# Designing a nanobody against ribonuclease P protein

The target is the ribonuclease P protein component from Pseudomonadota: MPGPAADAQTGHRPQGFPIRLRLTRAADFEAVFKQGRRSADRLFTVLYRPSGFEHSRLGMTTSAKRLRTAVARNRVRRQVRESFRQGGIRDLGLDIVVLVRETAATATNADIRSSLAGHWRRLQRDMLPQS

The starting nanobody, numbered sequentially along its chain, is: EVQLLESGGGLVQPGGSLRLSCAASGRTSDIYTIGWFRQAPGKGREFVATIFWGNGNAYYGDSVKGRFTISRDNSKNTAYLQMNSLRAEDTAVYYCAARGKSKWRESSDGKYDYWGQGTQVTVSS

Co-folded model of the target and the binder:
Amino acid sequence: MPGPAADAQTGHRPQGFPIRLRLTRAADFEAVFKQGRRSADRLFTVLYRPSGFEHSRLGMTTSAKRLRTAVARNRVRRQVRESFRQGGIRDLGLDIVVLVRETAATATNADIRSSLAGHWRRLQRDMLPQS
Amino acid sequence: EVQLLESGGGLVQPGGSLRLSCAASGRTSDIYTIGWFRQAPGKGREFVATIFWGNGNAYYGDSVKGRFTISRDNSKNTAYLQMNSLRAEDTAVYYCAARGKSKWRESSDGKYDYWGQGTQVTVSS
């Protein structure tokens, strides 16, 4: 199925992580760092705040100090993006920054997925009261 | 800050309908969600419904799904709770509550920052 009109260059082709779901501006990153709540485990620190947009946006930080190779950085980025798409948090209107910890470089993809799923459940519990 | 005032409560027969209103005033640009909670005598407070102010997405407690509808009118800074197919167990004081963007760092997980005084809904023959 082609992508929605919001990403005109992708018309009818499958798409990755569209710009509307990305946190890109320095000021928006700063707001999350300064005002965000925090969910942390061995692999990731997740910062999040309400933003007022229709959907959540994802930013992430990786550094060569923590993830030495481009292959390691790209693997983790891919896992974070995929987990974000599947995690049931896109409609919560959050600006989210994922800080990738050094331990993620040697974690399995299964461990990474499990960790991120746990973070998304914590964000959901914060935003949606239980009945 | 933000003030919330509920209205529209009253006495209604089983199977009947009632619409509650929650009028927000003060720093209303701070609001990012408005929700409804209810509390029957001697019971804990129960989540009823919430609406995200920016996108209109609505979420409901299991006991009211399919019967209640939350909506908003941003031009009047007002949220509404349409309650249909009312039952005796819906009898409670209904509270409007809001979460504020400026309170995000200070508040506890899942806590609403501003609360109305409540309006009584009684479902009785």

All structures and effects described here are computed, and none comes from a binding measurement.

## CDR2 and its CDR3 partners

What happens with N57T and R105Y together? The binder's Asn57 hydrogen-bonds to the backbone of target Asp91, while its Arg105 bonds to the backbone of target Lys34 and packs against Gln35.

Prediction: Binding is expected to be much weaker than for the starting design. Tyr105 still meets target Gln35, but both hydrogen bonds disappear. Their loss may be responsible, though neither replacement can be blamed individually.

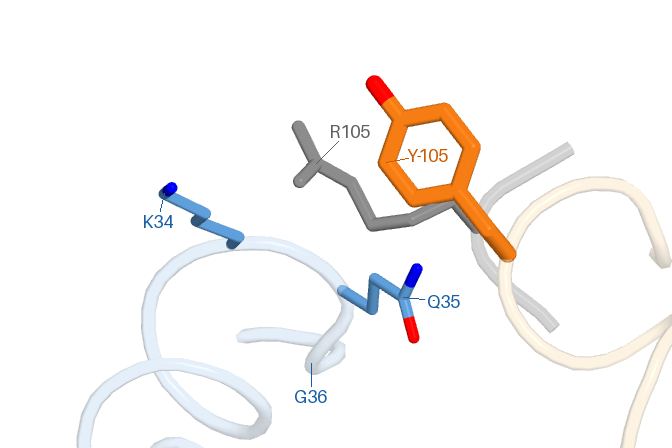
R105Y beside target Lys34, Gln35 and Gly36, with the old side chain gray, the new one orange and target residues blue. Here and below, any dashes link polar atoms that lie close in one sampled model; only those that persist from model to model count as bonds in the text.

What does N57I do alone, putting a hydrocarbon where the binder's Asn57 bonds to target Asp91?

Prediction: The replacement is predicted to be neutral and is not kept. Ile57 rests against target Asp91 without a hydrogen bond, suggesting that this bond is dispensable or that packing can compensate.

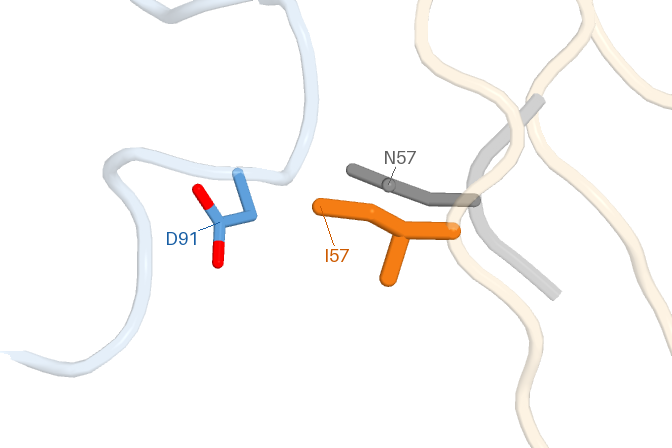
N57I beside target Asp91.

How do F52L and G110P fare together? The binder's Phe52 touches target Leu92, Met127 and Leu128, and its Gly110 backbone hydrogen-bonds to target Asp126.

Prediction: Predicted binding is essentially unchanged, so the starting design stays. Leu52 retains only target Leu92, and Pro110, which has no backbone NH to donate, simply leans on target Asp126. Both replacements could be harmless, or their effects could cancel.

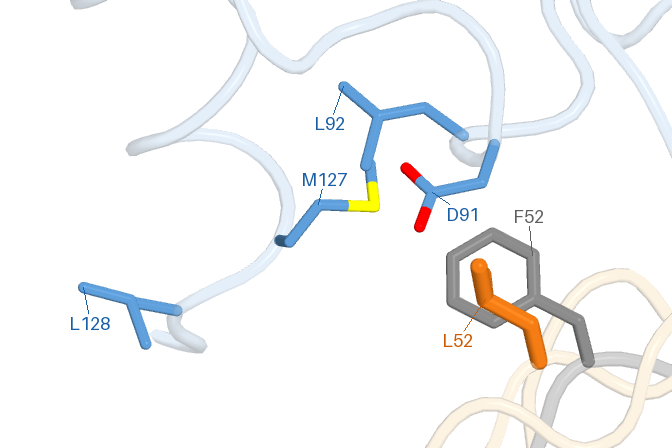
F52L with target Asp91, Leu92, Met127 and Leu128.

What follows from G54Q with N57K? The binder's Gly54 only grazes target Gly52, and its Asn57 has the backbone bond to target Asp91.

Prediction: Predicted binding is improved, and this becomes the best design so far. Gln54 bonds to the backbone of target Gly52 and packs against Gly52 and Phe53, while Lys57 makes little contact with target Asp91. The binder's Tyr32 also gains a bond to the backbone of target Leu92. Added contact at position 54 is a plausible cause, but the step does not separate the replacements.

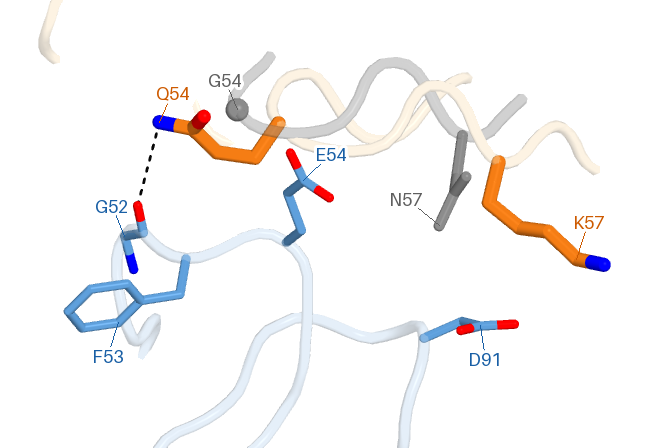
G54Q and N57K with target Gly52, Phe53, Glu54 and Asp91.

## CDR1 and CDR2 around target Pro50 and Leu92

What is the effect of Y32W? The binder's Tyr32 lies against target Pro50 and Met127 and hydrogen-bonds to the backbone of Leu92.

Prediction: This is predicted to be deleterious and is dropped. Trp32 keeps the packing but loses the bond, and the binder's Gln54 loses its own bond to target Gly52. The larger ring may fit less well and disturb its neighbors.

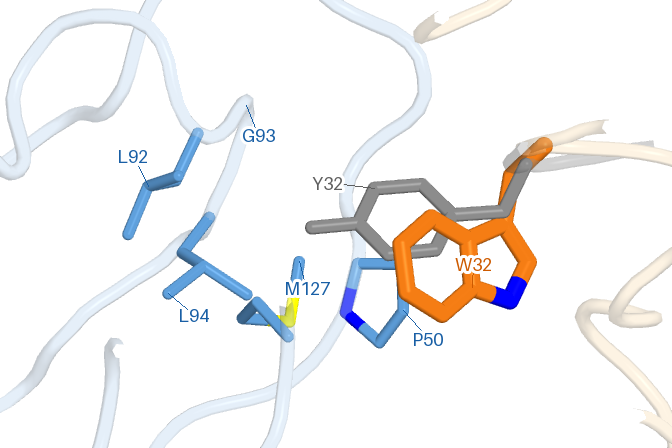
Y32W among target Pro50, Leu92, Gly93, Leu94 and Met127.

How does Q54L compare? The binder's Gln54 packs against target Gly52 and Phe53 and bonds to the Gly52 backbone.

Prediction: Predicted binding is stronger, and Leu54 joins the best design so far. It gives up the hydrogen bond but covers target Gly52, Phe53 and Glu54. This loop appears to reward nonpolar coverage more than that polar link.

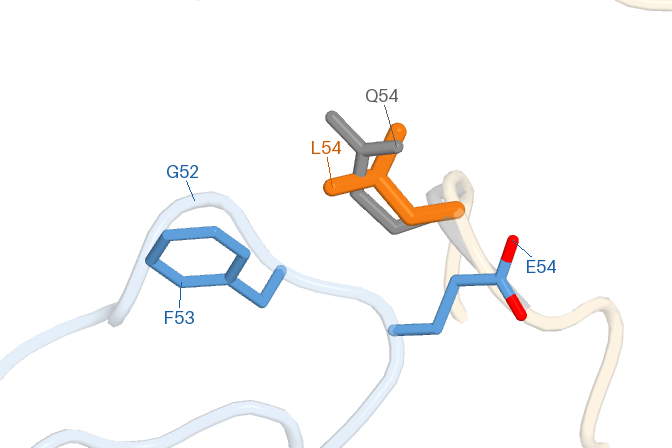
Q54L with target Gly52, Phe53 and Glu54.

What does F52L do by itself, now that the binder's Phe52 contacts target Leu92 and Met127?

Prediction: The replacement is predicted to be beneficial and is carried forward. Leu52 touches only target Leu92, but other binder residues gain contacts: Tyr32 with target Leu94, Phe47 with Leu128, and Tyr59 with Met127. Although some packing is lost elsewhere, the smaller side chain may let these neighbors settle. The earlier neutral result included G110P and a different CDR2, either of which could have hidden the benefit.

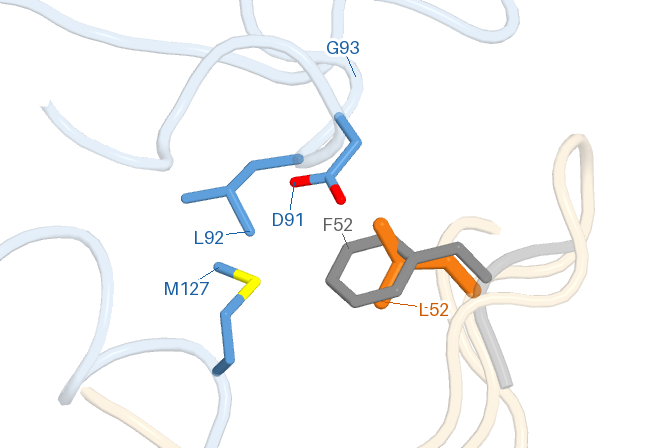
F52L with target Asp91, Leu92, Gly93 and Met127.

What about Y32M with Y59G? The binder's Tyr32 packs against target Pro50, Leu94 and Met127 and bonds to Leu92, while its Tyr59 covers target Met127 and Leu128.

Prediction: Predicted binding is reduced, and both tyrosines stay. Met32 loses the hydrogen bond and target Leu94, and Gly59 scarcely reaches target Leu128. Other binder residues pick up Leu128, apparently without making up for the two rings. Each replacement's share is unknown.

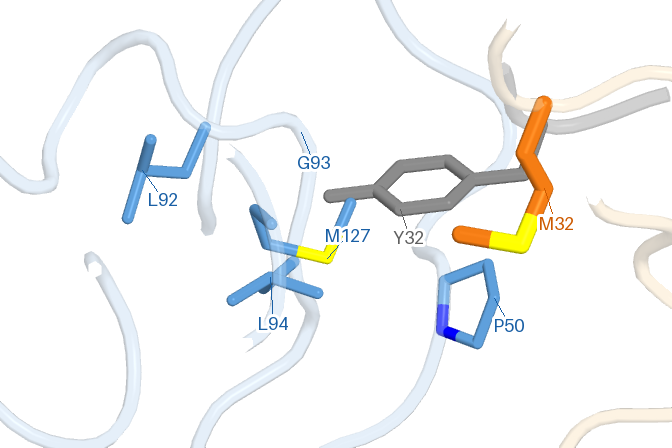
Y32M among target Pro50, Leu92, Gly93, Leu94 and Met127.

## CDR3, CDR1 and CDR2 across the target's strands and helix

How does the design respond to L52Q and W104A? The binder's Leu52 touches target Leu92. Its Trp104 spans target Gly36, Arg37, Tyr48, Arg49, Pro50 and Leu94 and bonds to the Tyr48 backbone.

Prediction: The pair is predicted to be strongly deleterious and is discarded. Ala104 makes no lasting contact and the nanobody shifts on the target, with Gln52 bonding to the backbone of target Leu92. Removing the broad indole ring is the likely main cause, although it is not isolated here.

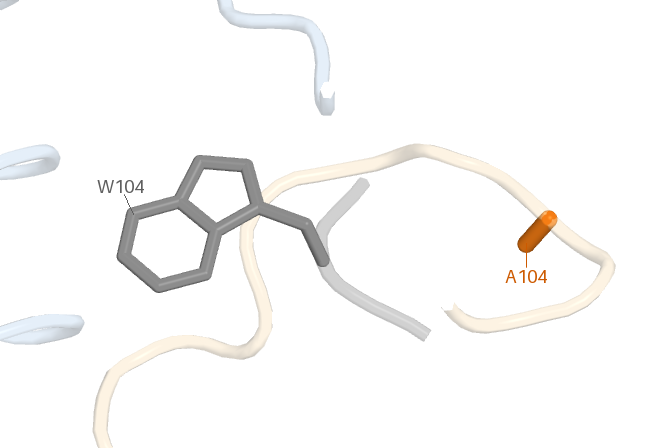
W104A with the old binder laid onto the new pose, where no target residue is close enough to be drawn.

What comes of S107Y, where the binder's Ser107 makes a backbone hydrogen bond to target Arg37?

Prediction: Predicted binding is weaker, so serine stays. Tyr107 hardly touches target Arg37, and the binder's Asp109 loses its salt bridges to target Arg37 and Arg122. A bulky ring probably unsettles this stretch of CDR3.

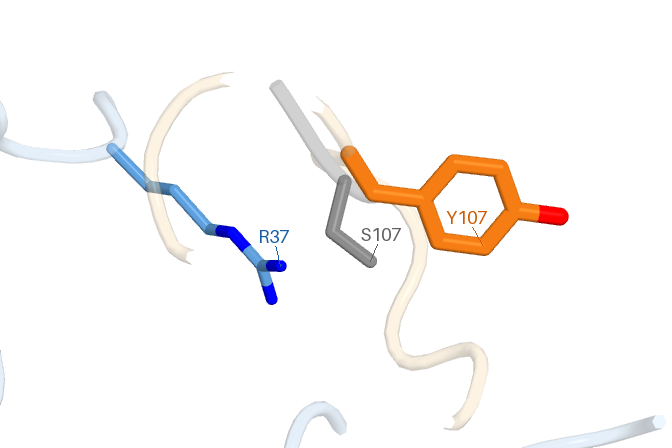
S107Y beside target Arg37.

What does Y32E do to the site where the binder's Tyr32 meets target Pro50, Leu92, Leu94 and Met127?

Prediction: Predicted binding is greatly reduced, and the replacement is rejected. Glu32 still touches target Pro50 and Met127 but loses Leu94 and the bond to Leu92. Tryptophan and methionine also lacked that bond; glutamate probably adds the cost of placing a charge among nonpolar side chains.

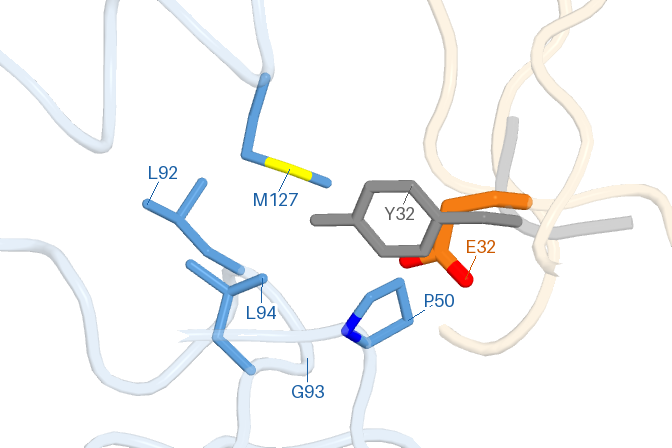
Y32E among target Pro50, Leu92, Gly93, Leu94 and Met127.

What is the result of R99M? The binder's Arg99 forms a salt bridge with target Asp126 and bonds to its backbone, while sitting near the like charge of target Arg37.

Prediction: The replacement is predicted to be deleterious and is not adopted. Met99 only brushes target Asp126 and Met127. Pairing with Asp126 seems to be worth more than relief from any repulsion by Arg37.

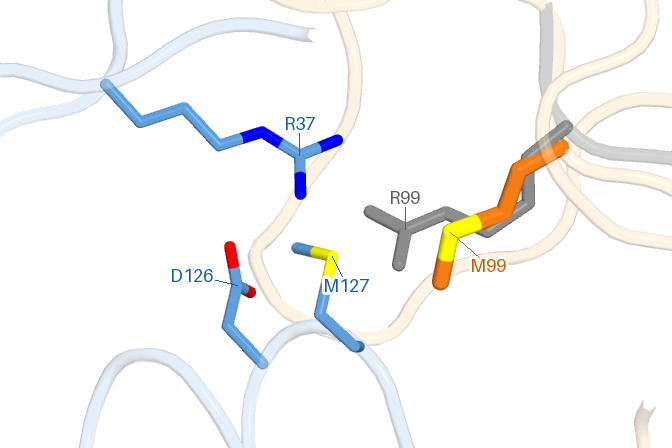
R99M with target Arg37, Asp126 and Met127.

How do R99G and D109Y act together? The binder's Arg99 pairs with target Asp126. Its Asp109 forms salt bridges with target Arg37 and Arg122 and touches Gln130 and the like-charged Asp126.

Prediction: Predicted binding is far weaker, and neither replacement is kept. Gly99 has no stable contact, while Tyr109 packs against target Arg37 and Asp126 and bonds to the Arg38 backbone. These contacts seem a poor exchange for the salt bridges of both positions, though the loss cannot be divided between them.

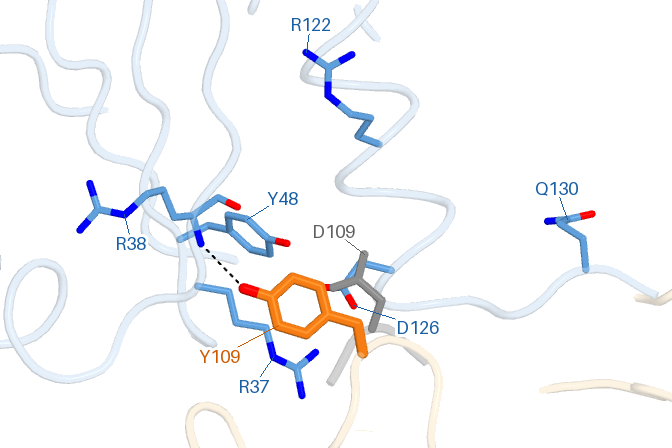
D109Y with target Arg37, Arg38, Tyr48, Arg122, Asp126 and Gln130.

What happens with R99L, which puts a branched nonpolar side chain where the binder's Arg99 pairs with target Asp126?

Prediction: Predicted binding is reduced, so arginine remains. Leu99 makes only glancing contact with target Arg37 and Asp126, and the binder's Asp109 loses its bridge to target Arg37. As with methionine, the missing charge and hydrogen bond are the likely explanation.

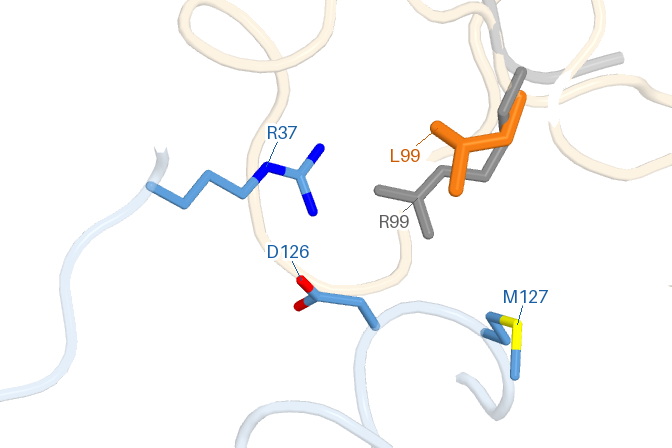
R99L with target Arg37, Asp126 and Met127.

How does W104L fare, given that the binder's Trp104 covers target Gly36, Arg37, Tyr48 to Pro50 and Leu94?

Prediction: It is predicted to be deleterious and is set aside. Leu104 touches target Arg37, Arg49, Pro50 and Met127 and makes a backbone bond to Arg37, but loses Tyr48 and Leu94. The binder's Phe37 and Phe47 also leave target Pro129. Leucine appears too small to stand in for the indole.

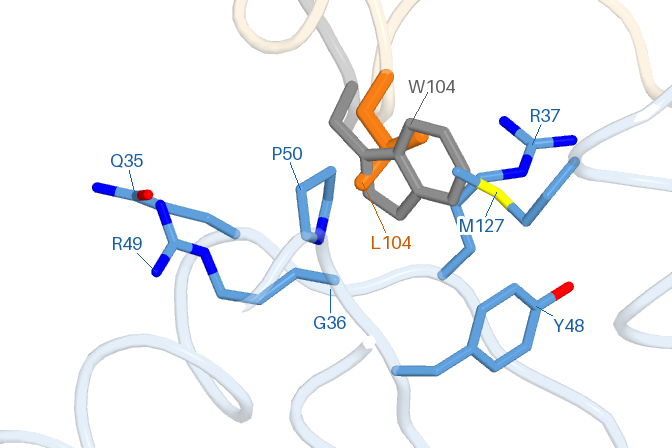
W104L with target Gln35, Gly36, Arg37, Tyr48, Arg49, Pro50 and Met127.

What about K57L with W104F? In the best design so far, the binder's Lys57 forms a salt bridge with target Asp91, and its Trp104 adds a bond to the target Tyr48 backbone to its broad packing.

Prediction: Predicted binding is weaker, and the pair is dropped. Leu57 touches target Asp91 without the charge pairing. Phe104 retains target Arg37 and Tyr48 to Pro50, but loses Gly36, Leu94 and the hydrogen bond, for which its ring has no donor. Either replacement, or both, could account for the result.

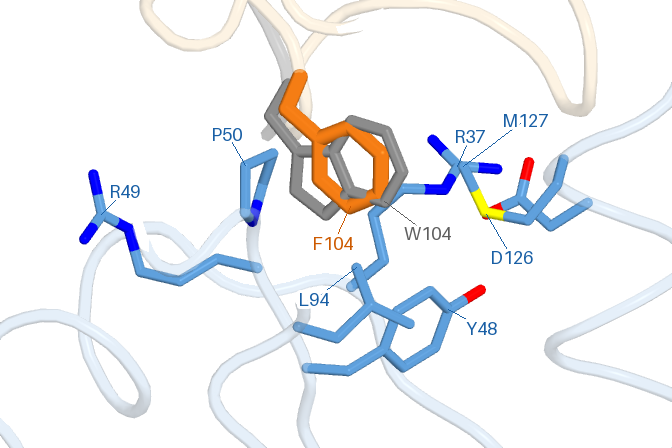
W104F with target Arg37, Tyr48, Arg49, Pro50, Leu94, Asp126 and Met127.

What does L52R do where the binder's Leu52 rests on target Leu92?

Prediction: The replacement is predicted to be highly deleterious and is not kept. Arg52 bonds to the backbones of target Phe53 and Leu92 and packs against Leu92 and Met127, while the binder's Lys57 loses its bridge to target Asp91. The new bonds probably cannot repay the cost of a long, charged side chain in a largely nonpolar spot.

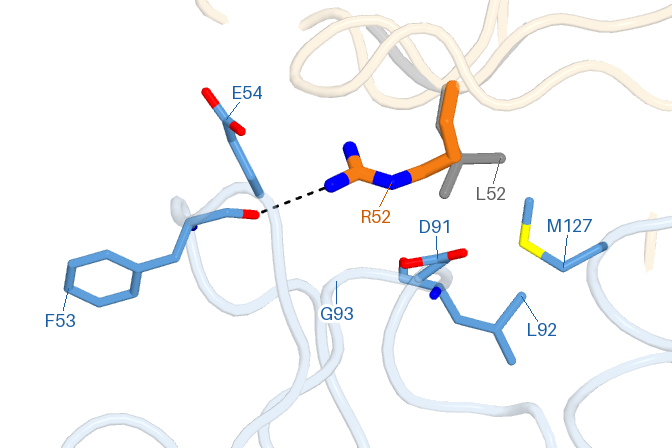
L52R with target Phe53, Glu54, Asp91, Leu92, Gly93 and Met127.

## The whole interface

The best design overall carries F52L, G54L and N57K. Its modelled interface is confident, and its predicted binding is much stronger than that of the starting nanobody.

Its sequence is: EVQLLESGGGLVQPGGSLRLSCAASGRTSDIYTIGWFRQAPGKGREFVATILWLNGKAYYGDSVKGRFTISRDNSKNTAYLQMNSLRAEDTAVYYCAARGKSKWRESSDGKYDYWGQGTQVTVSS

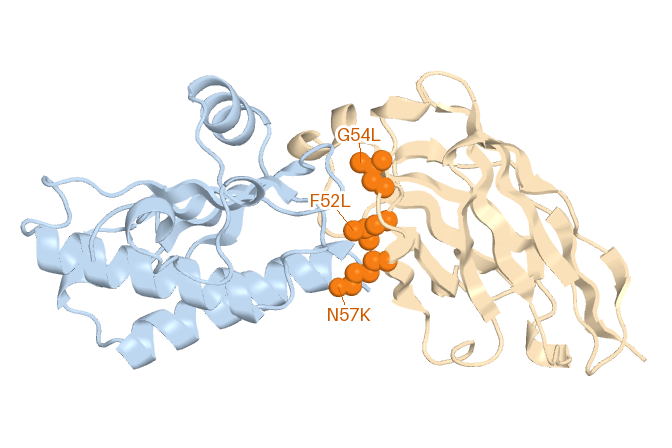
The whole final complex, with the target pale blue, the binder pale orange and side chains that differ from the start as orange spheres.

The predictions favor keeping the CDR3 contacts. Binder position 104 suits tryptophan, which spreads over target Arg37 and Tyr48 to Pro50 while donating a hydrogen bond. Position 99 suits arginine, paired with target Asp126, and position 107 favors small serine over tyrosine. Asp109 complements target Arg37 and Arg122, although it is never replaced alone.

On the nonpolar surface around target Pro50, Leu92, Leu94 and Met127, the predictions favor tyrosine at binder position 32, combining packing with a hydrogen bond, and compact leucine at 52. Leucine is also favored at 54, against the target loop from Gly52 to Glu54. The binder's Lys57 pairs with target Asp91, and its Tyr59, Phe47 and Phe37 cover target Met127 to Pro129, but their individual contributions are untested.

The predictions argue against glutamate at binder position 32, arginine at 52, nonpolar side chains at 99, and smaller ones at 104. Extra hydrogen bonds alone are a poor guide, since the gains at 52 and 54 come from nonpolar side chains that appear to fit their surroundings.